Q: How does a binder hold a site that mixes exposed strand backbone, hydrophobic side chains and charges? The target is a DUF2283 domain-containing protein from Desulfurococcaceae.

Its sequence: MEKKYFIENLGNVWIEYDRQNDILYLHFTTEIGDADEEVLSEDGDVVFRLKEGRLISVMVLNFSEKIGGTII

The starting 86-residue minibinder: MVERIVDAVRRNMSGYNITRIDTDDPENGVILIVEISPDVTVTIYISEKGQVSMEITVNDPEGTNKLPRDDAYGVLRAHRVLIAAQ

Modelled complex:
């Protein structure tokens, strides 16, 4: 089944880094509410949080380990 | 303004197939279609003023809500490239 996620206006992105837990957050809305669906990478380190087909945030766990790559 | 964003995508995502579509719509003047994998596509909408929106299409017939690592990281890279290009 095809799933589509839509992000309006990337100019409203807030980036947050939780140094204690090593988690990078990308927030795509000003209204950070409950996700109704999550799509995970197989390693569990990238979480795309969705509400009503819209991407509301992305979490990147173990972020410092990924800095040396081309992902972020 | 549009061409700077297109150039950033081409430069930073050169390992993927990228298709450019020019339209008459000022809100979605240029569309970039980036094939992350056979199952994952990122469609980038760039207005004439340089505003960017993005649609991620995932073929997930089993409803697992899981992406292969390389697919998920490719989508994440598209986010970072577009945010940095603003």
């Amino acid at each position: 089944m095809e799933k589509k996620y839509f992000i309006e206006n990337l100019g409203n992105v807030w980036i947050e880094y939780d140094r204690q837990n090593d988690i990078l957050y990308l927030h795509f809305t000003t209204e950070i509410g409950d996700a109704d669906e999550e799509v995970l990478s197989e390693d569990g380190d990238v979480v795309f949080r969705l509400k009503e087909g819209r991407l509301i945030s992305v979490m990147v766990l173990n972020f410092s380990e990924k800095i040396g790559g081309t992902i972020i | 303004m549009v061409e700077r964003i297109v150039d950033a995508v081409r430069r930073n995502m050169s390992g993927y197939n990228i298709t450019r579509i020019d339209t008459d719509d000022p809100e979605n003047g240029v569309i970039l279609i980036v094939e992350i994998s056979p199952d994952v596509t990122v469609t980038i909408y760039i207005s004439e003023k340089g505003q960017v929106s993005m649609e991620i299409t995932v073929n997930d017939p089993e409803g697992t809500n899981k992406l292969p690592r390389d697919d998920a990281y490719g989508v994440l890279r598209a986010h970072r490239v577009l945010i940095a290009a603003q």

A: The binder's fourth strand pairs with the target's N-terminal strand, a loop hydrogen-bonds to the backbone of target L40 and E42, and the second helix covers hydrophobic residues around target F48. All structures and binding outcomes here are computed predictions, not measurements.

Q: What do the binder edits I56F, Y73R and H79I do?

A: Strand residue I56 touches target Y5. On the helix, Y73 hydrogen-bonds to target D43, and H79 meets target I7, F28 and L55. The variant comes out far ahead in the prediction and becomes the parent sequence, the base for subsequent edits. F56 reaches target Y5, I7 and F48, I79 keeps target F28, and R73 makes little contact. Better hydrophobic filling probably helps, though no edit is isolated.

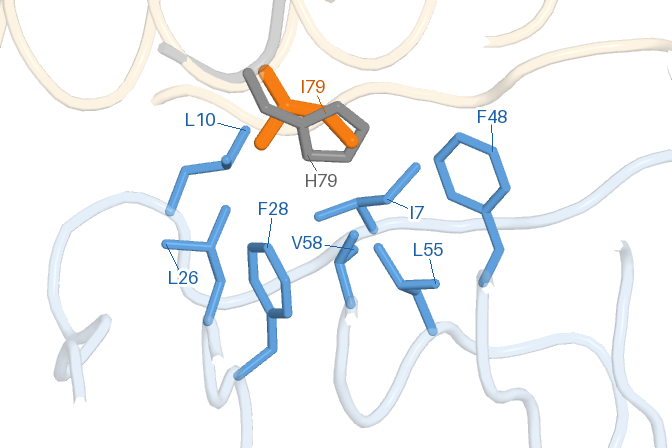
H79I near target I7, F28 and L55, with the old side chain gray, the new one orange and target residues blue. Each close-up shows one of several predicted models, with close polar atoms joined by dashes; the text goes by what most predictions agree on, which may be fewer bonds.

Q: What about V58W, L67I and L76M?

A: Strand V58 touches target Y5, loop L67 target V39, and helix L76 target V46. This variant scores below the parent sequence. W58 trades target Y5 for V39, and binder F56 loses target I7. Although I67 and M76 gain contacts, the bulky tryptophan may disturb the strand's packing.

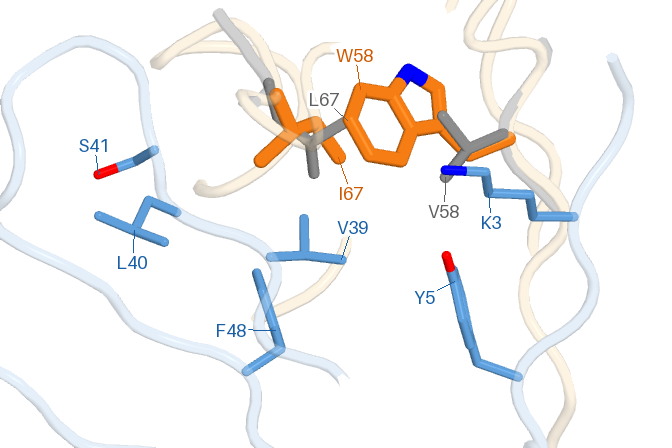
L67I and V58W beside target Y5, V39 and S41.

Q: And F56I with P68S and R80L?

A: F56 spans target Y5, I7 and F48, loop P68 grazes target E42, and helix R80 touches target I71. The calculation disfavors the combination. L80 finds target L26, but I56 keeps only target Y5, suggesting that isoleucine lacks the ring's reach.

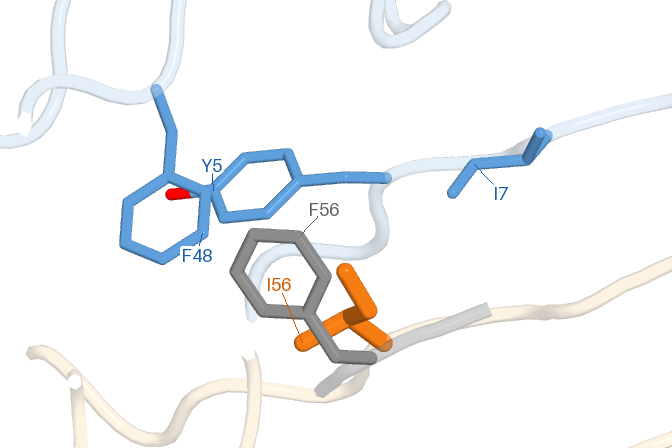
F56I against target Y5, I7 and F48.

Q: How do K66M, R77L and I83K fare?

A: Loop K66 brushes target L40; on the helix, R77 has no steady partner and I83 meets target V13. The variant comes out behind. M66 gains target E42 and K83 adds target I15, so lost contacts are no explanation. Placing a charge among hydrophobic side chains may be costly.

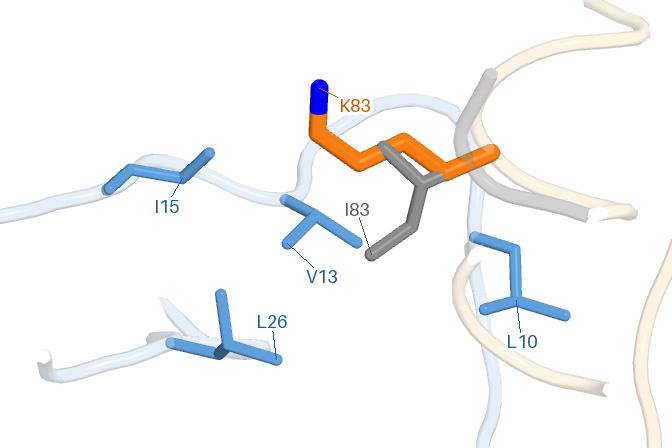
I83K near target V13 and I15.

Q: What happens with S53M, N59L and P61F?

A: The old residues only skim the target's N-terminal stretch, between M1 and L10. The prediction is essentially unchanged, and the parent sequence stays. M53 rests against target E8 and L59 against target E2, perhaps offset by binder N65 losing its hydrogen bond to target E37.

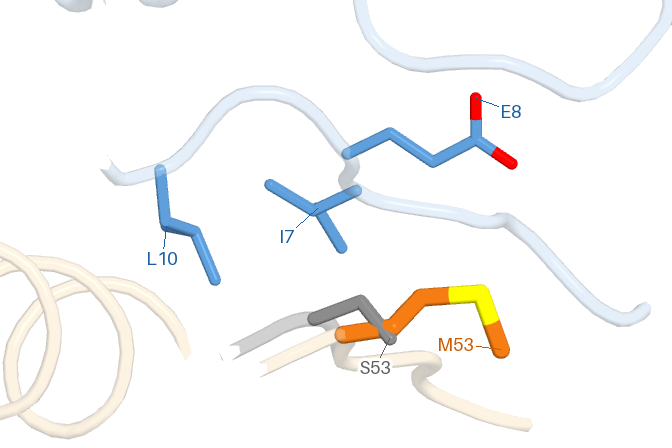
S53M beside target I7, E8 and L10.

Q: Suppose F56I comes with V75A and V81I?

A: F56 and helix V75 both touch target F48, while V81 has no lasting contact. The set is computed to be unfavorable. A75 still meets target F48, but I56 loses target I7 and F48, the likelier cause.

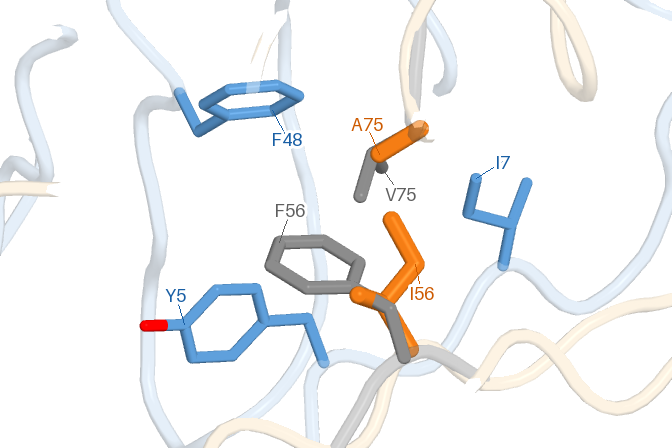
F56I and V75A around target Y5, I7 and F48.

Q: What of E55Y, N65Y and I79R?

A: Strand E55 forms a salt bridge with target K4, and I79 touches target F28. Loop N65 hydrogen-bonds to target K3, E37 and the backbone of E38 and L40. The variant scores far below the parent sequence, with no reliable bound arrangement. Tyrosine probably cannot reproduce the small amide's bonds, and arginine may put charge into a hydrophobic patch.

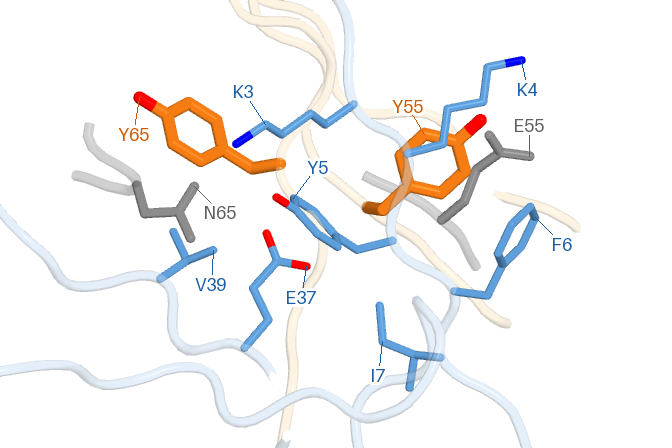
N65Y and E55Y, overlaid on the parent sequence's pose, near target K3, K4 and E37.

Q: And G29P, F56I and K66V together?

A: G29, in the second strand, has no steady target contact; F56 bridges target Y5, I7 and F48, and K66 grazes target L40. This falls behind in the prediction. V66 picks up target E42, which apparently cannot compensate for I56 reaching only target Y5.

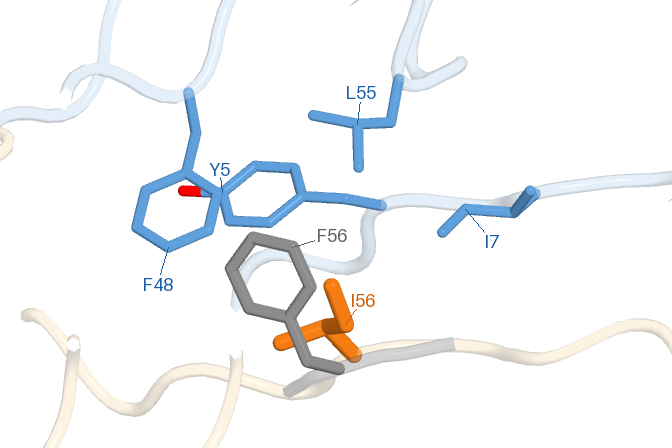
F56I among target Y5, I7, F48 and L55.

Q: Do T57N, L76A and L82M change anything?

A: Strand T57 lies against target E2 and K4; helix L76 and L82 meet target V46 and L10, respectively. The variant scores about level and is not kept. N57 hydrogen-bonds to target E2, A76 touches target I72, and M82 retains target L10, suggesting some tolerance at these positions.

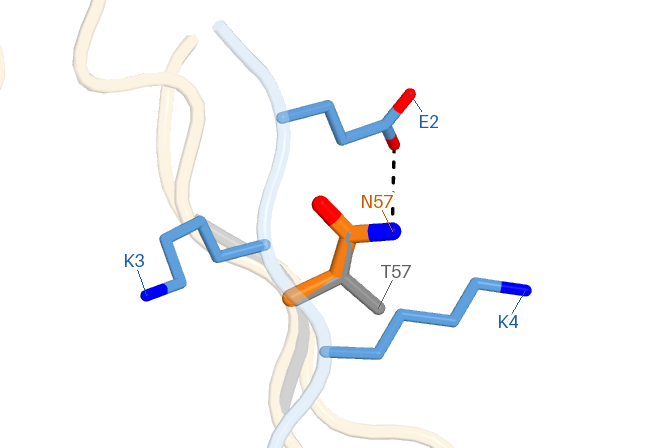
T57N beside target E2, K3 and K4.

Q: How about M1S, T57I and K66R?

A: Binder M1 has no steady partner, T57 touches target E2 and K4, and K66 skims target L40. The calculation favors this variant, which becomes the parent sequence. I57 keeps the same neighbors, R66 settles against target L40, and S1 stays unengaged. Isoleucine's preference for strands or arginine's added packing could explain the gain.

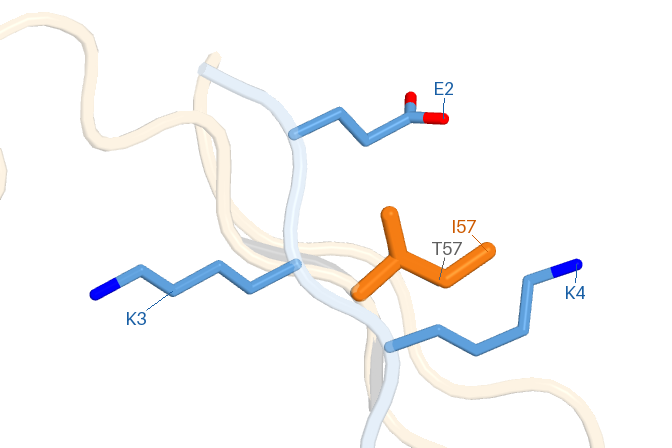
T57I alongside target E2, K3 and K4.

Q: What do G29P, F56I and P68S do from there?

A: G29 lacks a target partner, F56 holds its hydrophobic cluster, and P68 brushes target E42. The result comes out far behind. I56 loses target I7 and F48, and binder E55 loses its salt bridge to target K4, so the disturbance may spread along the strand.

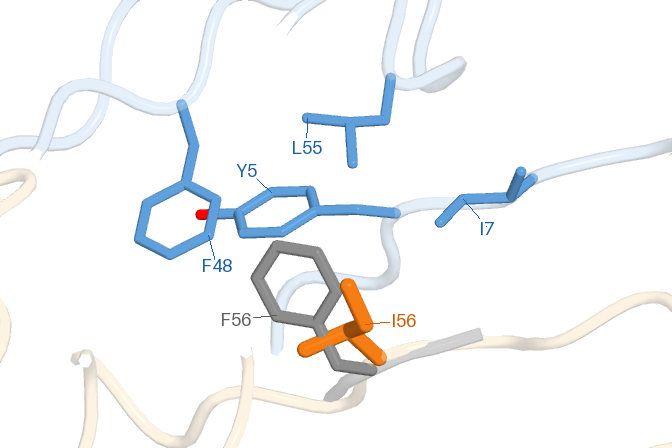
F56I facing target Y5, I7 and F48.

Q: And F56M, L67N and L76Y?

A: F56 contacts target Y5, I7 and F48, L67 covers target V39, and L76 meets target V46. This is computed to be strongly unfavorable, and the binder cannot be placed with confidence. Changing hydrophobic contacts in strand, loop and helix at once may remove too much support.

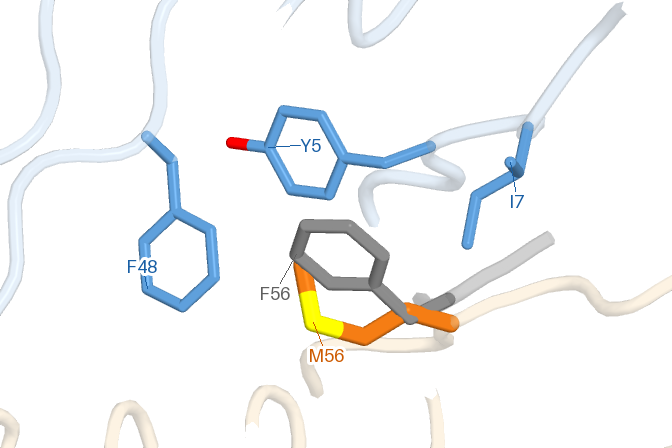
F56M near target Y5, I7 and F48.

Q: What follows from V58A, P68R and A72L?

A: V58 touches target Y5, P68 skims target E42, and helix A72 sits against target S41 and F48. The variant scores far below the parent sequence. R68 engages target E42 and L72 adds target V39 and L40, but A58 loses target Y5 and binder D60 loses its salt bridge to target K3. Leucine may be crowding a space suited to alanine.

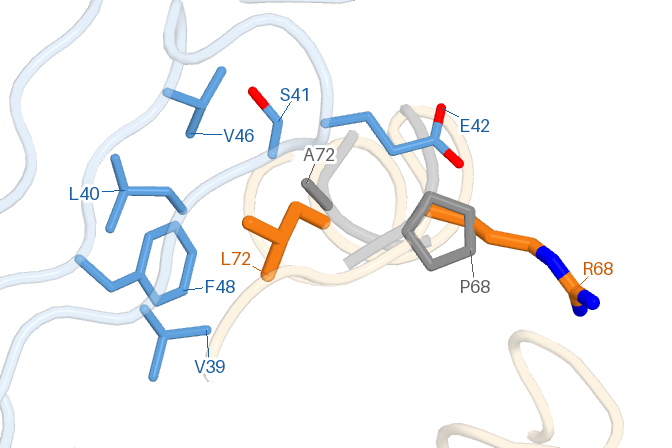
A72L and P68R beside target S41, E42 and F48.

Q: How does L67R fare with I79V and I83L?

A: L67 rests on target V39, I79 on target I7 and F28, and I83 on target V13. The calculation strongly disfavors these edits and yields no trustworthy complex. The charge at position 67 is the most drastic change and a plausible cause, though the helix edits may contribute.

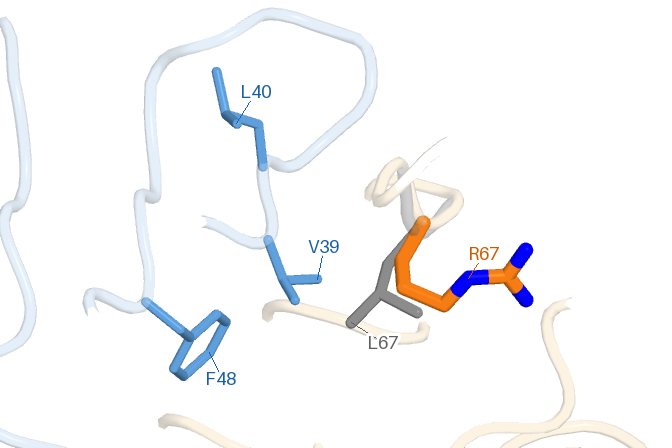
L67R near target V39, L40 and F48.

Q: What about Y45F, F56I and I83R?

A: Y45, in the third strand, has no steady partner; F56 reaches target Y5, I7 and F48, and I83 meets target V13. The variant lands far behind. R83 adds target I15, but I56 keeps only target Y5 and binder E55 loses its salt bridge, losses that probably outweigh that gain.

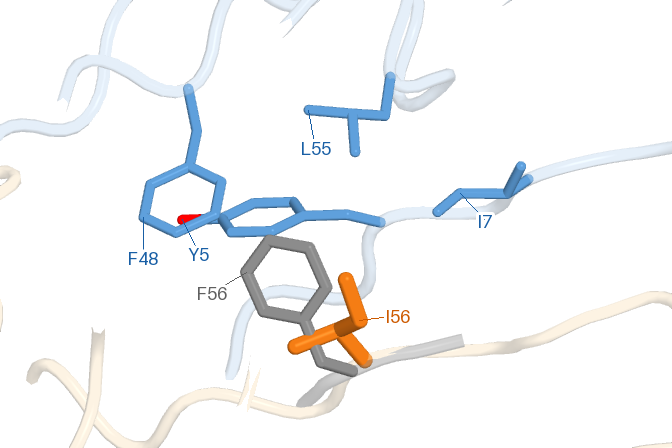
F56I with target Y5, I7, F48 and L55.

Q: And F56V, N59H and L76I?

A: F56 occupies its cluster, strand N59 grazes target M1 and E2, and L76 touches target V46. The combination is computed to be highly unfavorable. I76 gains target F48, while V56 loses both it and target I7. Contact from the helix apparently cannot replace the ring.

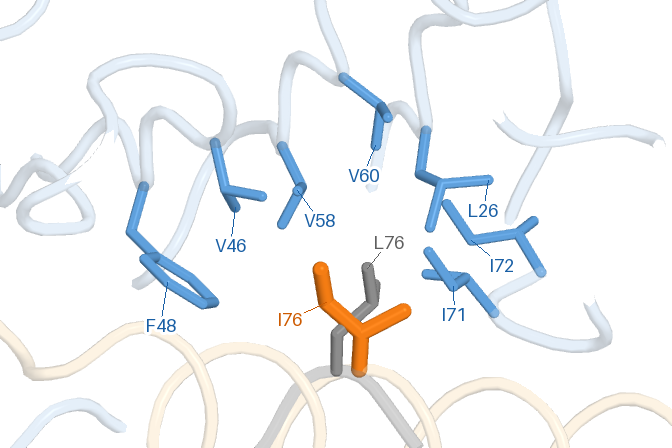
L76I near target V46 and F48.

Q: Where do E55T, F56I and D60L lead?

A: E55 and D60 form salt bridges with target K4 and K3, respectively, on the strand that carries F56's ring. The variant scores far below the parent sequence. Both bridges vanish, I56 reaches only target Y5, and binder N65 loses hydrogen bonds to target K3 and E37. Backbone pairing persists at positions 56 and 60 but seems insufficient alone.

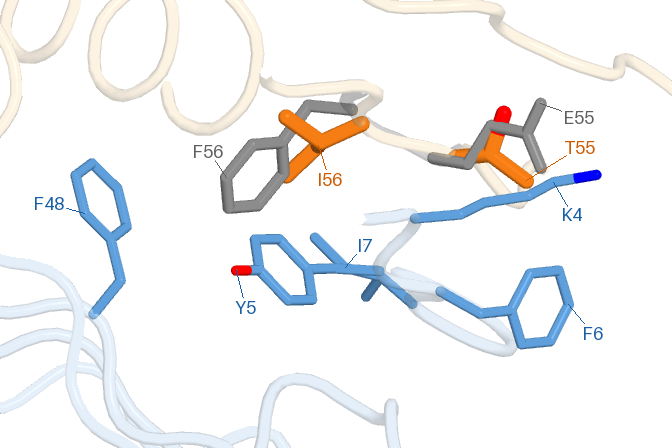
F56I and E55T along target K4, Y5, F6 and I7.

Q: What do E55W, L67A and R69M bring?

A: E55 pairs with target K4, L67 covers target V39, and helix R69 touches target D43. They come out far behind in the prediction. W55 adds target Y5 and M69 keeps target D43, but the salt bridge is gone. Both A67 and binder N65 lose target V39, suggesting that leucine helps seat the loop.

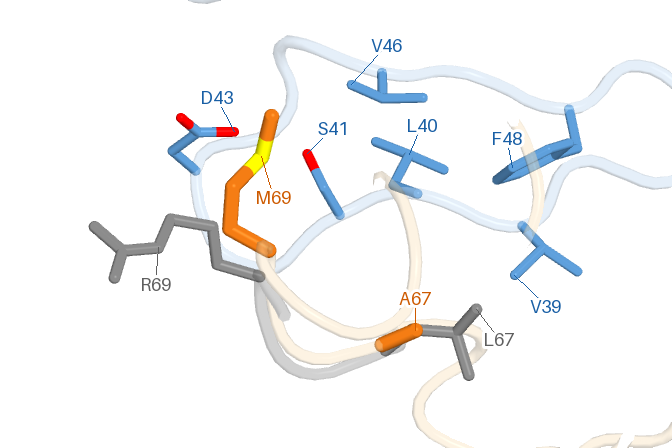
L67A and R69M beside target V39, L40 and D43.

Q: And S53D, R66H and L67K?

A: S53 brushes target I7 and L10, R66 lies against target L40, and L67 against target V39. The calculation heavily disfavors the variant and finds no dependable placement. New charges beside hydrophobic target residues may be responsible.

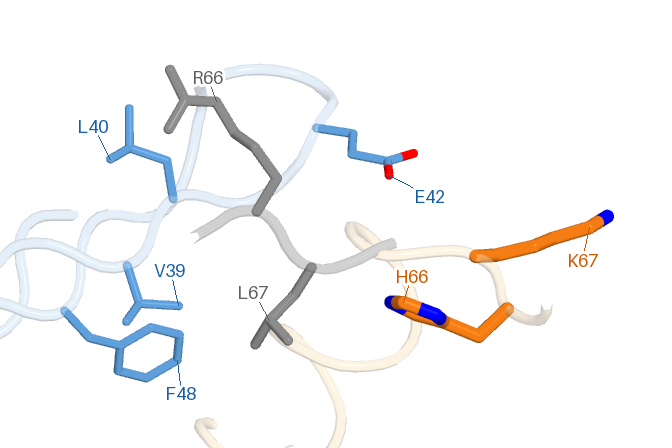
L67K and R66H, overlaid on the parent sequence's pose, near target V39, L40 and E42.

Q: Which design is best overall?

A: The one carrying I56F, Y73R and H79I plus M1S, T57I and K66R. It scores far above the start, with a confidently predicted interface.

Its sequence: SVERIVDAVRRNMSGYNITRIDTDDPENGVILIVEISPDVTVTIYISEKGQVSMEFIVNDPEGTNRLPRDDARGVLRAIRVLIAAQ

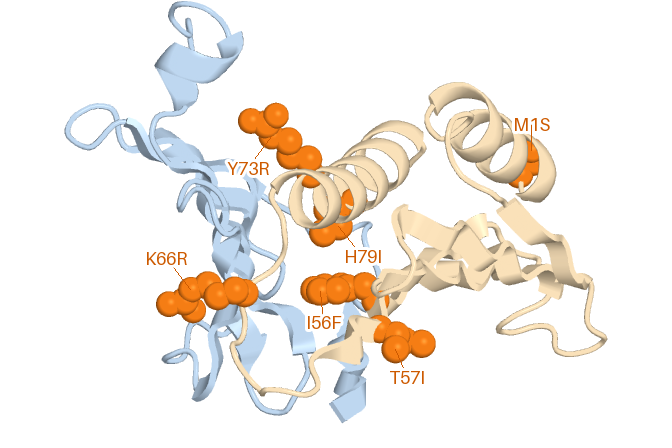
The whole complex, with the target pale blue, the binder pale orange and side chains that differ from the start as orange spheres.

Q: What does this target want from a binder?

A: The edits come in groups, so individual preferences are inferences. The predictions favor a paired strand with phenylalanine at 56 reaching target Y5, I7 and F48, valine at 58, and acidic residues at 55 and 60 facing target K4 and K3. In the loop, they favor asparagine at 65 for hydrogen bonding and leucine at 67 over target V39, with possible help from arginine at 66. On the helix, they favor a small residue at 72 and hydrophobic ones at 79 and 83.

Every variant that replaces binder F56 or L67 comes out behind. The predictions argue against removing that ring, shrinking or charging position 67, crowding position 72, and giving up the strand's salt bridges.